Substitutions in a nanobody against YjcF

The target is the putative N-acetyltransferase YjcF from Pseudomonadota: MKNKLNGAWNTFDALSPRDVHDLLKLRQDVFMLEQDCLFPEIDGNDPDTEHYLLRDAETGALAGAIRLSSSDDGAVRIGRVVVAQSHRGLGLGRDLMLAGMEKARQIAPSGQVHLSAQAHLEKFYASLGFRTVSEVYLEDDIPHIDMIASH

The starting nanobody, numbered sequentially along its chain, is: DVQLVESGGGLVQPGGSLRLSCAASGRPVSRDVNGWFRQAPGKEREFVVAIGPTGDTYDAVSLEGRFTISRDNAKNTVYLQINSLRPEDTAVYYCASGVPPGFFEPPSEEFYAYWGQGTLVTVSS

Co-folded model of the target and the binder:
């Protein structure tokens, strides 16, 4: 199948009700149902954050998404990086991260970008300009590290 | 500790079939993405096939569907069925596993946290 994908950033208020439904369904399907990870996926922060939605141009399906938030101190946090099962193997995780880092540069040009990563993904995030700033710690018995990137 | 132990390798004739096993301990295979990679002599290690926690499979297109991954959750074991074996399939086969992030890319080795030691498959010429 040839995948033509269209991506766009939106404030929450610019998202249609269909967009919001599709976004929350994708996060539920991947983070909760596939990964069996119980946490408050709808955490109250979506209305105050920027959302990138990557849609399949042929089917209209939501192929991936990323959320970007900033704080008053200029820190930017990328989160909720998700790719639909149907669109894996296409390098979309990297594409979403690049979109997030570009958006972070636009909205907080002097800020740092933060994330928490599974430790074995250190090289993946390093290839995007992140560096490790913590020791390894366990979350649900899975090794994690904190990483940052500067513009 | 997560451990993966491959077995089932050996010498086979061209056109034959072989089933490799990967016995896992330390984590349920049902919670992970499980994959098979191979490394032919003098070549880079390459992706063969993977299966996700919900049963989705991801195949290397160049292998023409001759490689099938399956999983037995009760035995905590992942299998690779190799059909229509060719001399170029001679390689060390590695099983791998990892807790997927939300954007897991099955062909990329960096997304797999745990690796077995490998099992050799030799297809006679």
């Amino acid at each position: 199948m040839k995948n033509k994908l269209n991506g766009a950033w939106n404030t929450f208020d610019a998202l249609s009700p269909r967009d919001v439904h599709d976004l929350l369904k994708l996060r539920q399907d991947v983070f909760m149902l596939e990964q069996d990870c119980l946490f408050p996926e709808i955490d109250g922060n979506d209305p105050d954050t920027e959302h990138y939605l990557l849609r399949d141009a042929e089917t209209g399906a939501l192929a991936g998404a990323i959320r970007l938030s900033s704080s008053d101190d200029g820190a930017v946090r990328i989160g909720r990086v998700v790719v639909a099962q149907s669109h894996r193997g296409l390098g979309l995780g990297r594409d979403l991260m690049l979109a997030g880092m570009e958006k972070a540069r636009q909205i907080a040009p002097s800020g740092q970008v933060h994330l928490s990563a599974q430790a074995h993904l250190e090289k993946f995030y390093a290839s995007l300009g992140f560096r490790t700033v913590s020791e390894v710690y366990l979350e649900d018995d899975i090794p994690h590290i904190d990483m940052i990137a500067s513009h | 500790d997560v451990q993966l132990v491959e077995s089932g390798g050996g010498l086979v004739q061209p056109g034959g079939s072989l089933r490799l096993s990967c016995a896992a301990s330390g984590r349920p295979v049902s919670r992970d993405v499980n994959g098979w990679f191979r490394q032919a002599p003098g070549k880079e290690r390459e992706f063969v096939v993977a299966i996700g926690p919900t049963g989705d499979t991801y195949d290397a297109v160049s292998l023409e569907g001759r490689f099938t991954i399956s999983r037995d959750n009760a035995k905590n074991t992942v299998y690779l069925q190799i059909n229509s074996l060719r001399p170029e399939d001679t390689a060390v086969y590695y099983c791998a596993s990892g807790v997927p992030p939300g954007f897991f890319e099955p062909p990329s080795e960096e997304f797999y946290a745990y690796w077995g030691q490998g099992t050799l498959v030799t297809v006679s010429s």

All structures and binding effects here are computed estimates that only experiments could confirm.

The first step changes the nanobody's Phe103 to Ala, Glu105 to Leu and Tyr112 to Thr, all in CDR3. The variant is predicted to bind far more weakly and has no reliable pose. Originally, Phe103 sits among the target's Val81, Val83, Gly93, Phe124 and Tyr125, Glu105 hydrogen-bonds to the target backbone from Gly89 to Gly93, and Tyr112 only grazes target His120. Losing both the ring and the carboxylate probably removes two anchors at once.

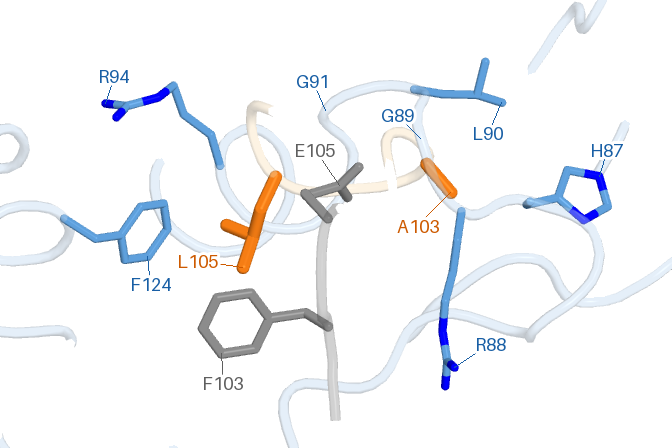
Glu105 to Leu and Phe103 to Ala, overlaid on the starting pose near target Gly89, Gly91 and Phe124, with old side chains gray, new ones orange and target residues blue. Only one of the repeated predictions is pictured each time, with dashes for its possible hydrogen bonds; the description keeps to bonds found in a majority of the models.

Changing Phe104 to Ser and Ala113 to Leu in the starting nanobody is expected to hurt badly. Phe104 had brushed target Arg88, and Ala113 had rested against target His120. Leucine may be too large there, but without a dependable pose the cause stays open.

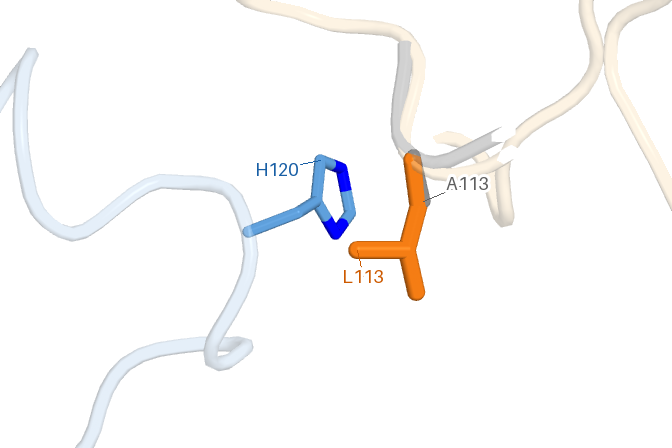
Ala113 to Leu beside target His120.

Next come Pro100 to Leu and Phe103 to Ser, which together are expected to help, making this variant the current lead. Leu100 keeps the backbone hydrogen bond to target Gln35 and adds packing against it and its neighbour Glu34. The nanobody's Asp56 gains a salt bridge to target Arg88, though it also nears the like-charged Glu34. Ser103 hardly reaches the hydrophobic pocket, so the gains presumably outweigh a loss there.

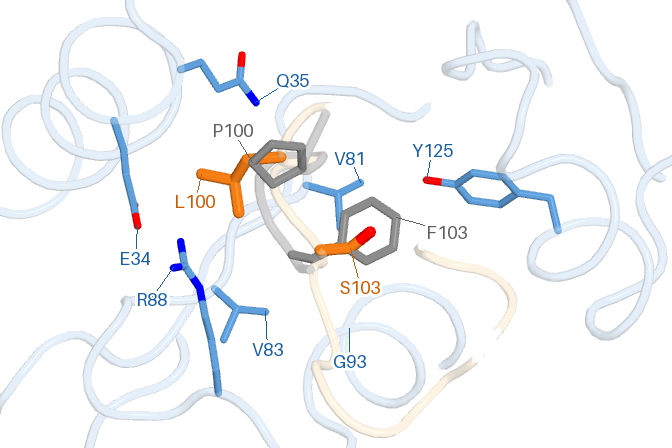
Phe103 to Ser and Pro100 to Leu, with target Glu34, Gln35, Val81, Val83 and Tyr125.

With Thr54 to Asp and Phe111 to Leu, the lead is predicted to bind much more weakly, and the complex cannot be placed with confidence. Thr54, in CDR2, had lain against target Glu34 and hydrogen-bonded to target Gln85, so aspartate may meet charge repulsion. Leucine may also cover the target's Leu121 and Phe124 less well than Phe111 did.

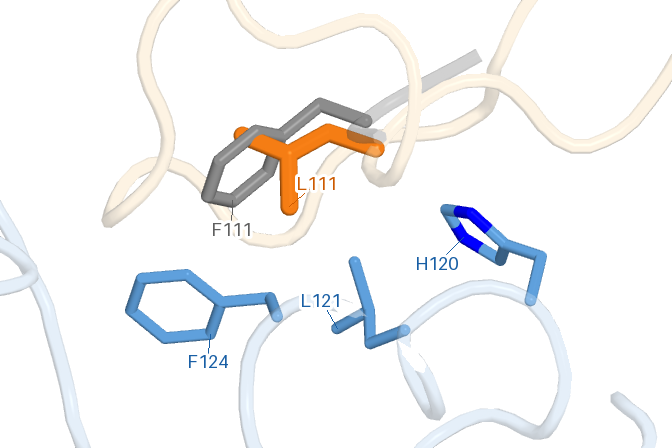
Phe111 to Leu near target His120, Leu121 and Phe124.

Val99 to Thr and Phe104 to Trp give a variant predicted to bind more tightly, and both substitutions are kept. Thr99 preserves valine's contact with target Ile142 and adds a hydrogen bond to target Gln118. Trp104 lies against target Arg88, which phenylalanine scarcely reached, plausibly because the broader ring offers arginine more surface. The nanobody's Tyr58 also gains a hydrogen bond to the backbone of target Gln85, and its Pro107 meets target Gly89.

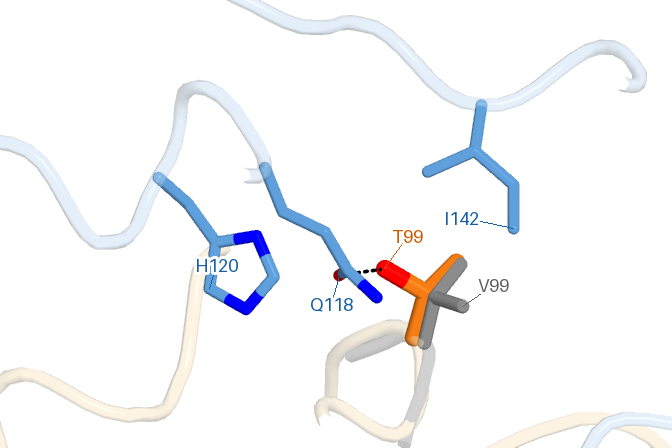
Val99 to Thr among target Gln118, His120 and Ile142.

The next step, Phe111 to Tyr with Tyr112 to Arg, is expected to hurt severely. No trustworthy pose emerges. The added hydroxyl may be unwelcome on the hydrophobic patch of target Leu121 and Phe124, although the new charge near target His120 could also contribute.

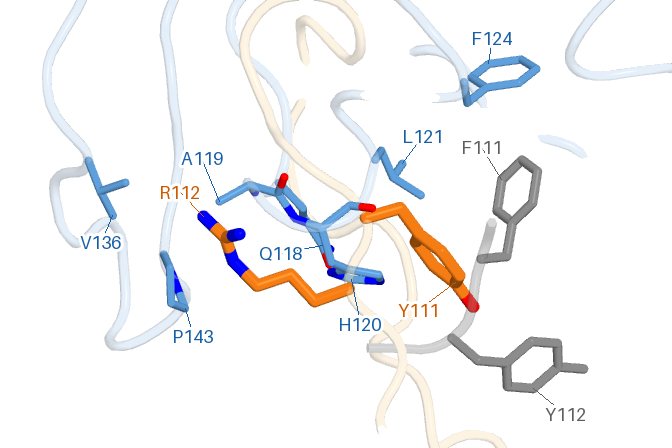
Phe111 to Tyr and Tyr112 to Arg, overlaid on the lead's pose near target His120, Leu121 and Phe124.

Combining Gly102 to Ser, Ser103 to Phe and Glu105 to Asp is expected to help, and all three enter the current lead. Ser102 keeps glycine's main-chain hydrogen bond with target Val83, adds a bond to the backbone of target Val81, and nestles against target Phe31 and Val82. Phe103 refills the hydrophobic pocket. The shorter Asp105 bonds to the target backbone at Gly89 and Leu90, where glutamate reached Gly89, Gly91 and Leu92, and the nanobody's Tyr58 loses its bond to target Gln85. Better filling at 102 and 103 is a likely explanation, though no substitution is isolated.

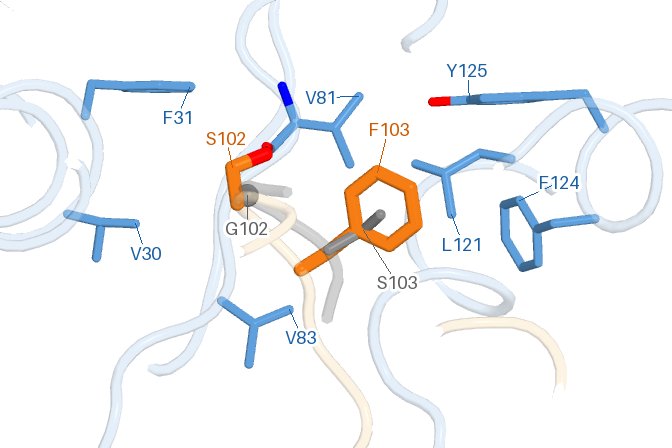
Ser103 to Phe and Gly102 to Ser, with target Phe31, Val81, Val83, Phe124 and Tyr125.

A variant carrying Thr99 to Val, Leu100 to Pro and Glu110 to Leu is predicted to bind more weakly than this lead. Val99 touches target His120 instead of Ile142, and Pro100 keeps the backbone bond to target Gln35 but loses leucine's packing. Leu110 gives up glutamate's contact with target Phe124, despite being more hydrophobic. The hydrogen bond from nanobody Tyr58 to target Arg88 also goes.

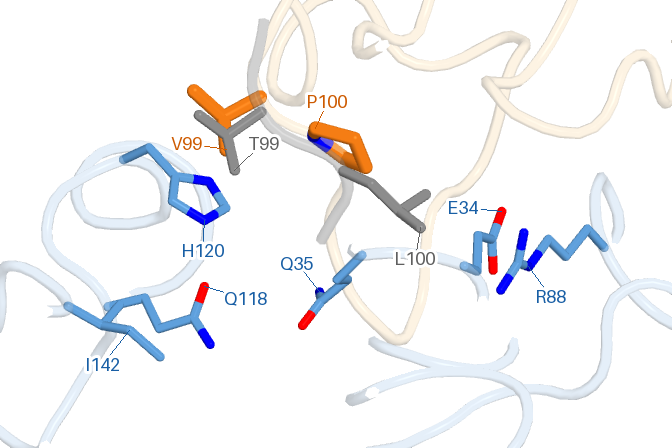
Leu100 to Pro and Thr99 to Val near target Glu34, Gln35, His120 and Ile142.

Pro53 to His, Leu100 to His and Ser102 to Met are together expected to hurt greatly. His53 contacts target Glu34 as proline did, and His100 hydrogen-bonds to target Gln35 and Gln118. Met102, however, loses serine's contacts with target Val81 and Val82. The nanobody's Thr99 leaves target Ile142 and its Pro101 leaves target Leu121, suggesting that the loop shifts to accommodate the new side chains.

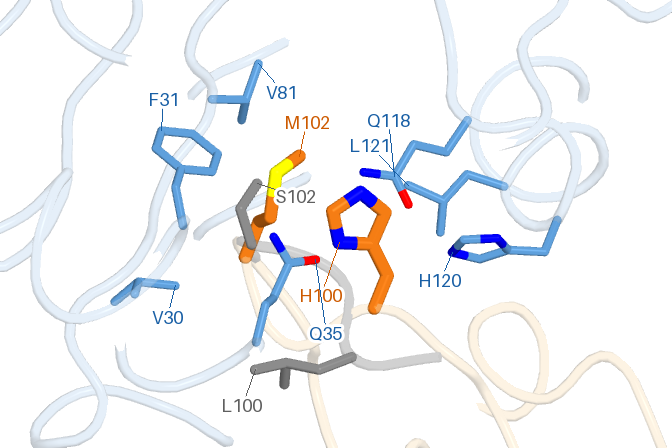
Ser102 to Met and Leu100 to His, with target Phe31, Gln35, Val81 and Gln118.

After Arg31 to Thr, Pro101 to Thr and Ser102 to Phe, the nanobody is predicted to bind more weakly. Position 31, in CDR1, loses a marginal contact with target Gln35 and Asp36, while Thr101 still meets target Leu121. Phe102 touches more of the target, including Val30 and Gln35, but cannot make serine's hydrogen bond to Val81, and nanobody Thr99 again leaves target Ile142. The extra surface apparently does not compensate.

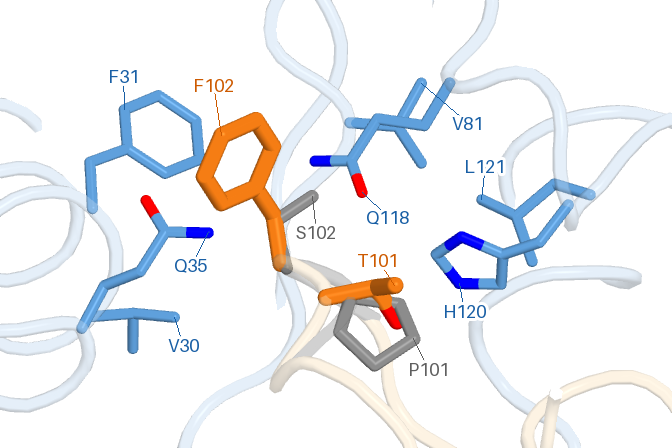
Ser102 to Phe and Pro101 to Thr near target Val30, Phe31, Val81 and Leu121.

Pairing Leu100 to Gln with Asp105 to Thr is expected to hurt heavily, leaving no credible pose. Threonine lacks the carboxylate that probably suits the backbone amides of target Gly89 and Leu90, and glutamine may not reproduce leucine's fit against target Glu34 and Gln35.

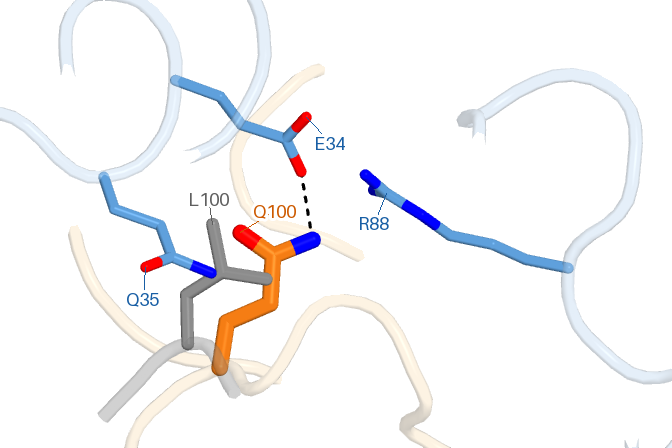
Leu100 to Gln beside target Glu34, Gln35 and Arg88.

Thr99 to Val, Leu100 to Pro and Asp105 to Glu restore three starting residues, and the result is predicted to bind more weakly. Val99 retains target Ile142, and Glu105 actually bonds to more of the target backbone, from Gly89 to Leu92. But Pro100 loses target Glu34, and target Arg88 loses its salt bridge, hydrogen bond and packing with the nanobody's Asp56, Tyr58 and Pro106, respectively. Those losses seem to dominate.

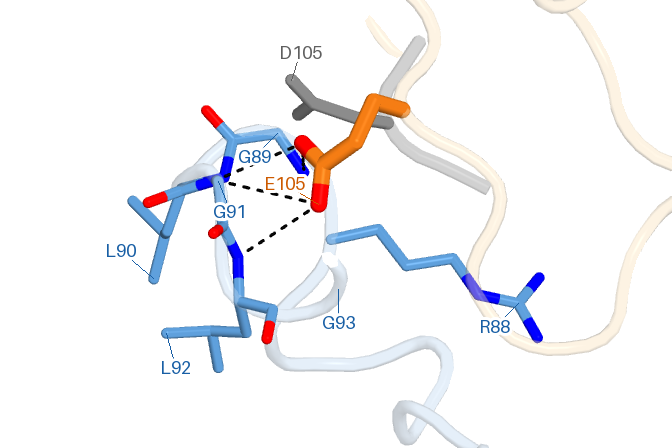
Asp105 to Glu along target Arg88 to Gly93.

Substituting Leu100 to Arg and Ser102 to Phe is expected to hurt a great deal. Arg100 leaves target Glu34 and trades the backbone hydrogen bond to target Gln35 for one to Gln118. Phe102 loses target Val81 and Val82, and nanobody Tyr58 no longer bonds to target Arg88. Two large side chains may crowd this stretch of the loop.

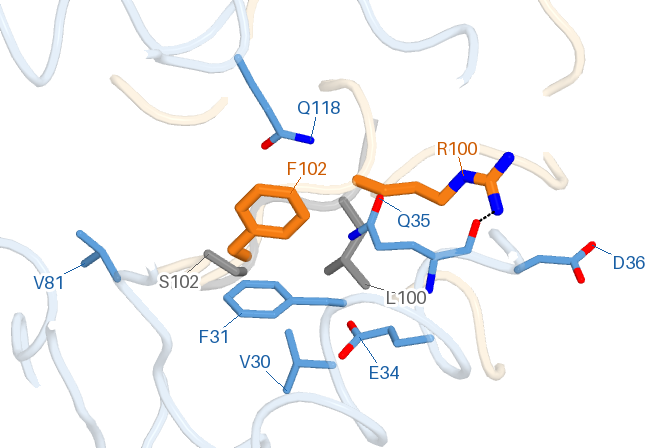
Ser102 to Phe and Leu100 to Arg, with target Phe31, Glu34, Gln35 and Gln118.

The same positions then take Leu100 to Glu and Ser102 to Met, a variant predicted to bind more weakly. Glu100 abandons target Glu34 and Gln35 for Gln118, perhaps repelled by Glu34. Met102 again lacks the bond to target Val81, and the loop lets go of target Ile142 and Leu121, as in the earlier methionine variant.

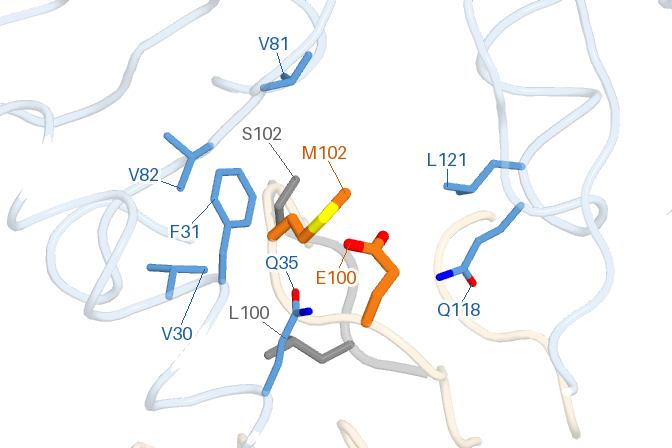
Ser102 to Met and Leu100 to Glu near target Phe31, Gln35, Val81 and Gln118.

With Ser102 to Gly and Pro106 to Ser, the nanobody is predicted to bind far more weakly. Gly102 retains only the main-chain bond with target Val83, and Ser106 merely skims target Gly89, whereas proline rested on target Arg88. That arginine also loses its bonds to the nanobody's Asp56 and Tyr58. A more flexible loop may add to the cost.

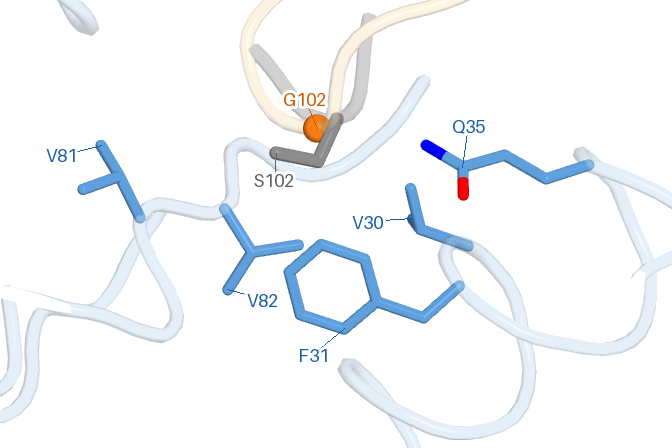
Ser102 to Gly among target Phe31, Val81 and Val82.

The best design is therefore the lead from the seventh step, predicted to bind far more tightly than the start. It carries Val99 to Thr, Pro100 to Leu, Gly102 to Ser, Phe104 to Trp and Glu105 to Asp: DVQLVESGGGLVQPGGSLRLSCAASGRPVSRDVNGWFRQAPGKEREFVVAIGPTGDTYDAVSLEGRFTISRDNAKNTVYLQINSLRPEDTAVYYCASGTLPSFWDPPSEEFYAYWGQGTLVTVSS

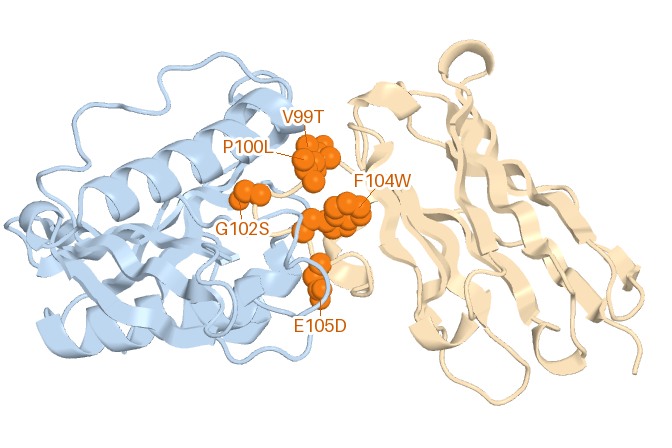
The whole final complex, with the target pale blue, the nanobody pale orange and side chains that differ from the start as orange spheres.

The predictions favor an interface carried mainly by CDR3, although the substitutions always came in groups, so individual preferences are inferred. They favor leucine at 100 against target Glu34 and Gln35, a small hydrogen-bonding serine at 102 beside target Val81, and a carboxylate at 105 facing the backbone around target Gly89. Phenylalanines at 103 and 111 suit the hydrophobic surface around target Leu121 and Phe124, though one lead managed with Ser103. Thr99 sits on target Ile142, while the nanobody's Asp56, Tyr58, Trp104 and Pro106 surround target Arg88. The predictions argue against bulk at 102, charge at 100, loss of the acid at 105, replacement of Phe111, and changes that loosen the contacts around target Arg88.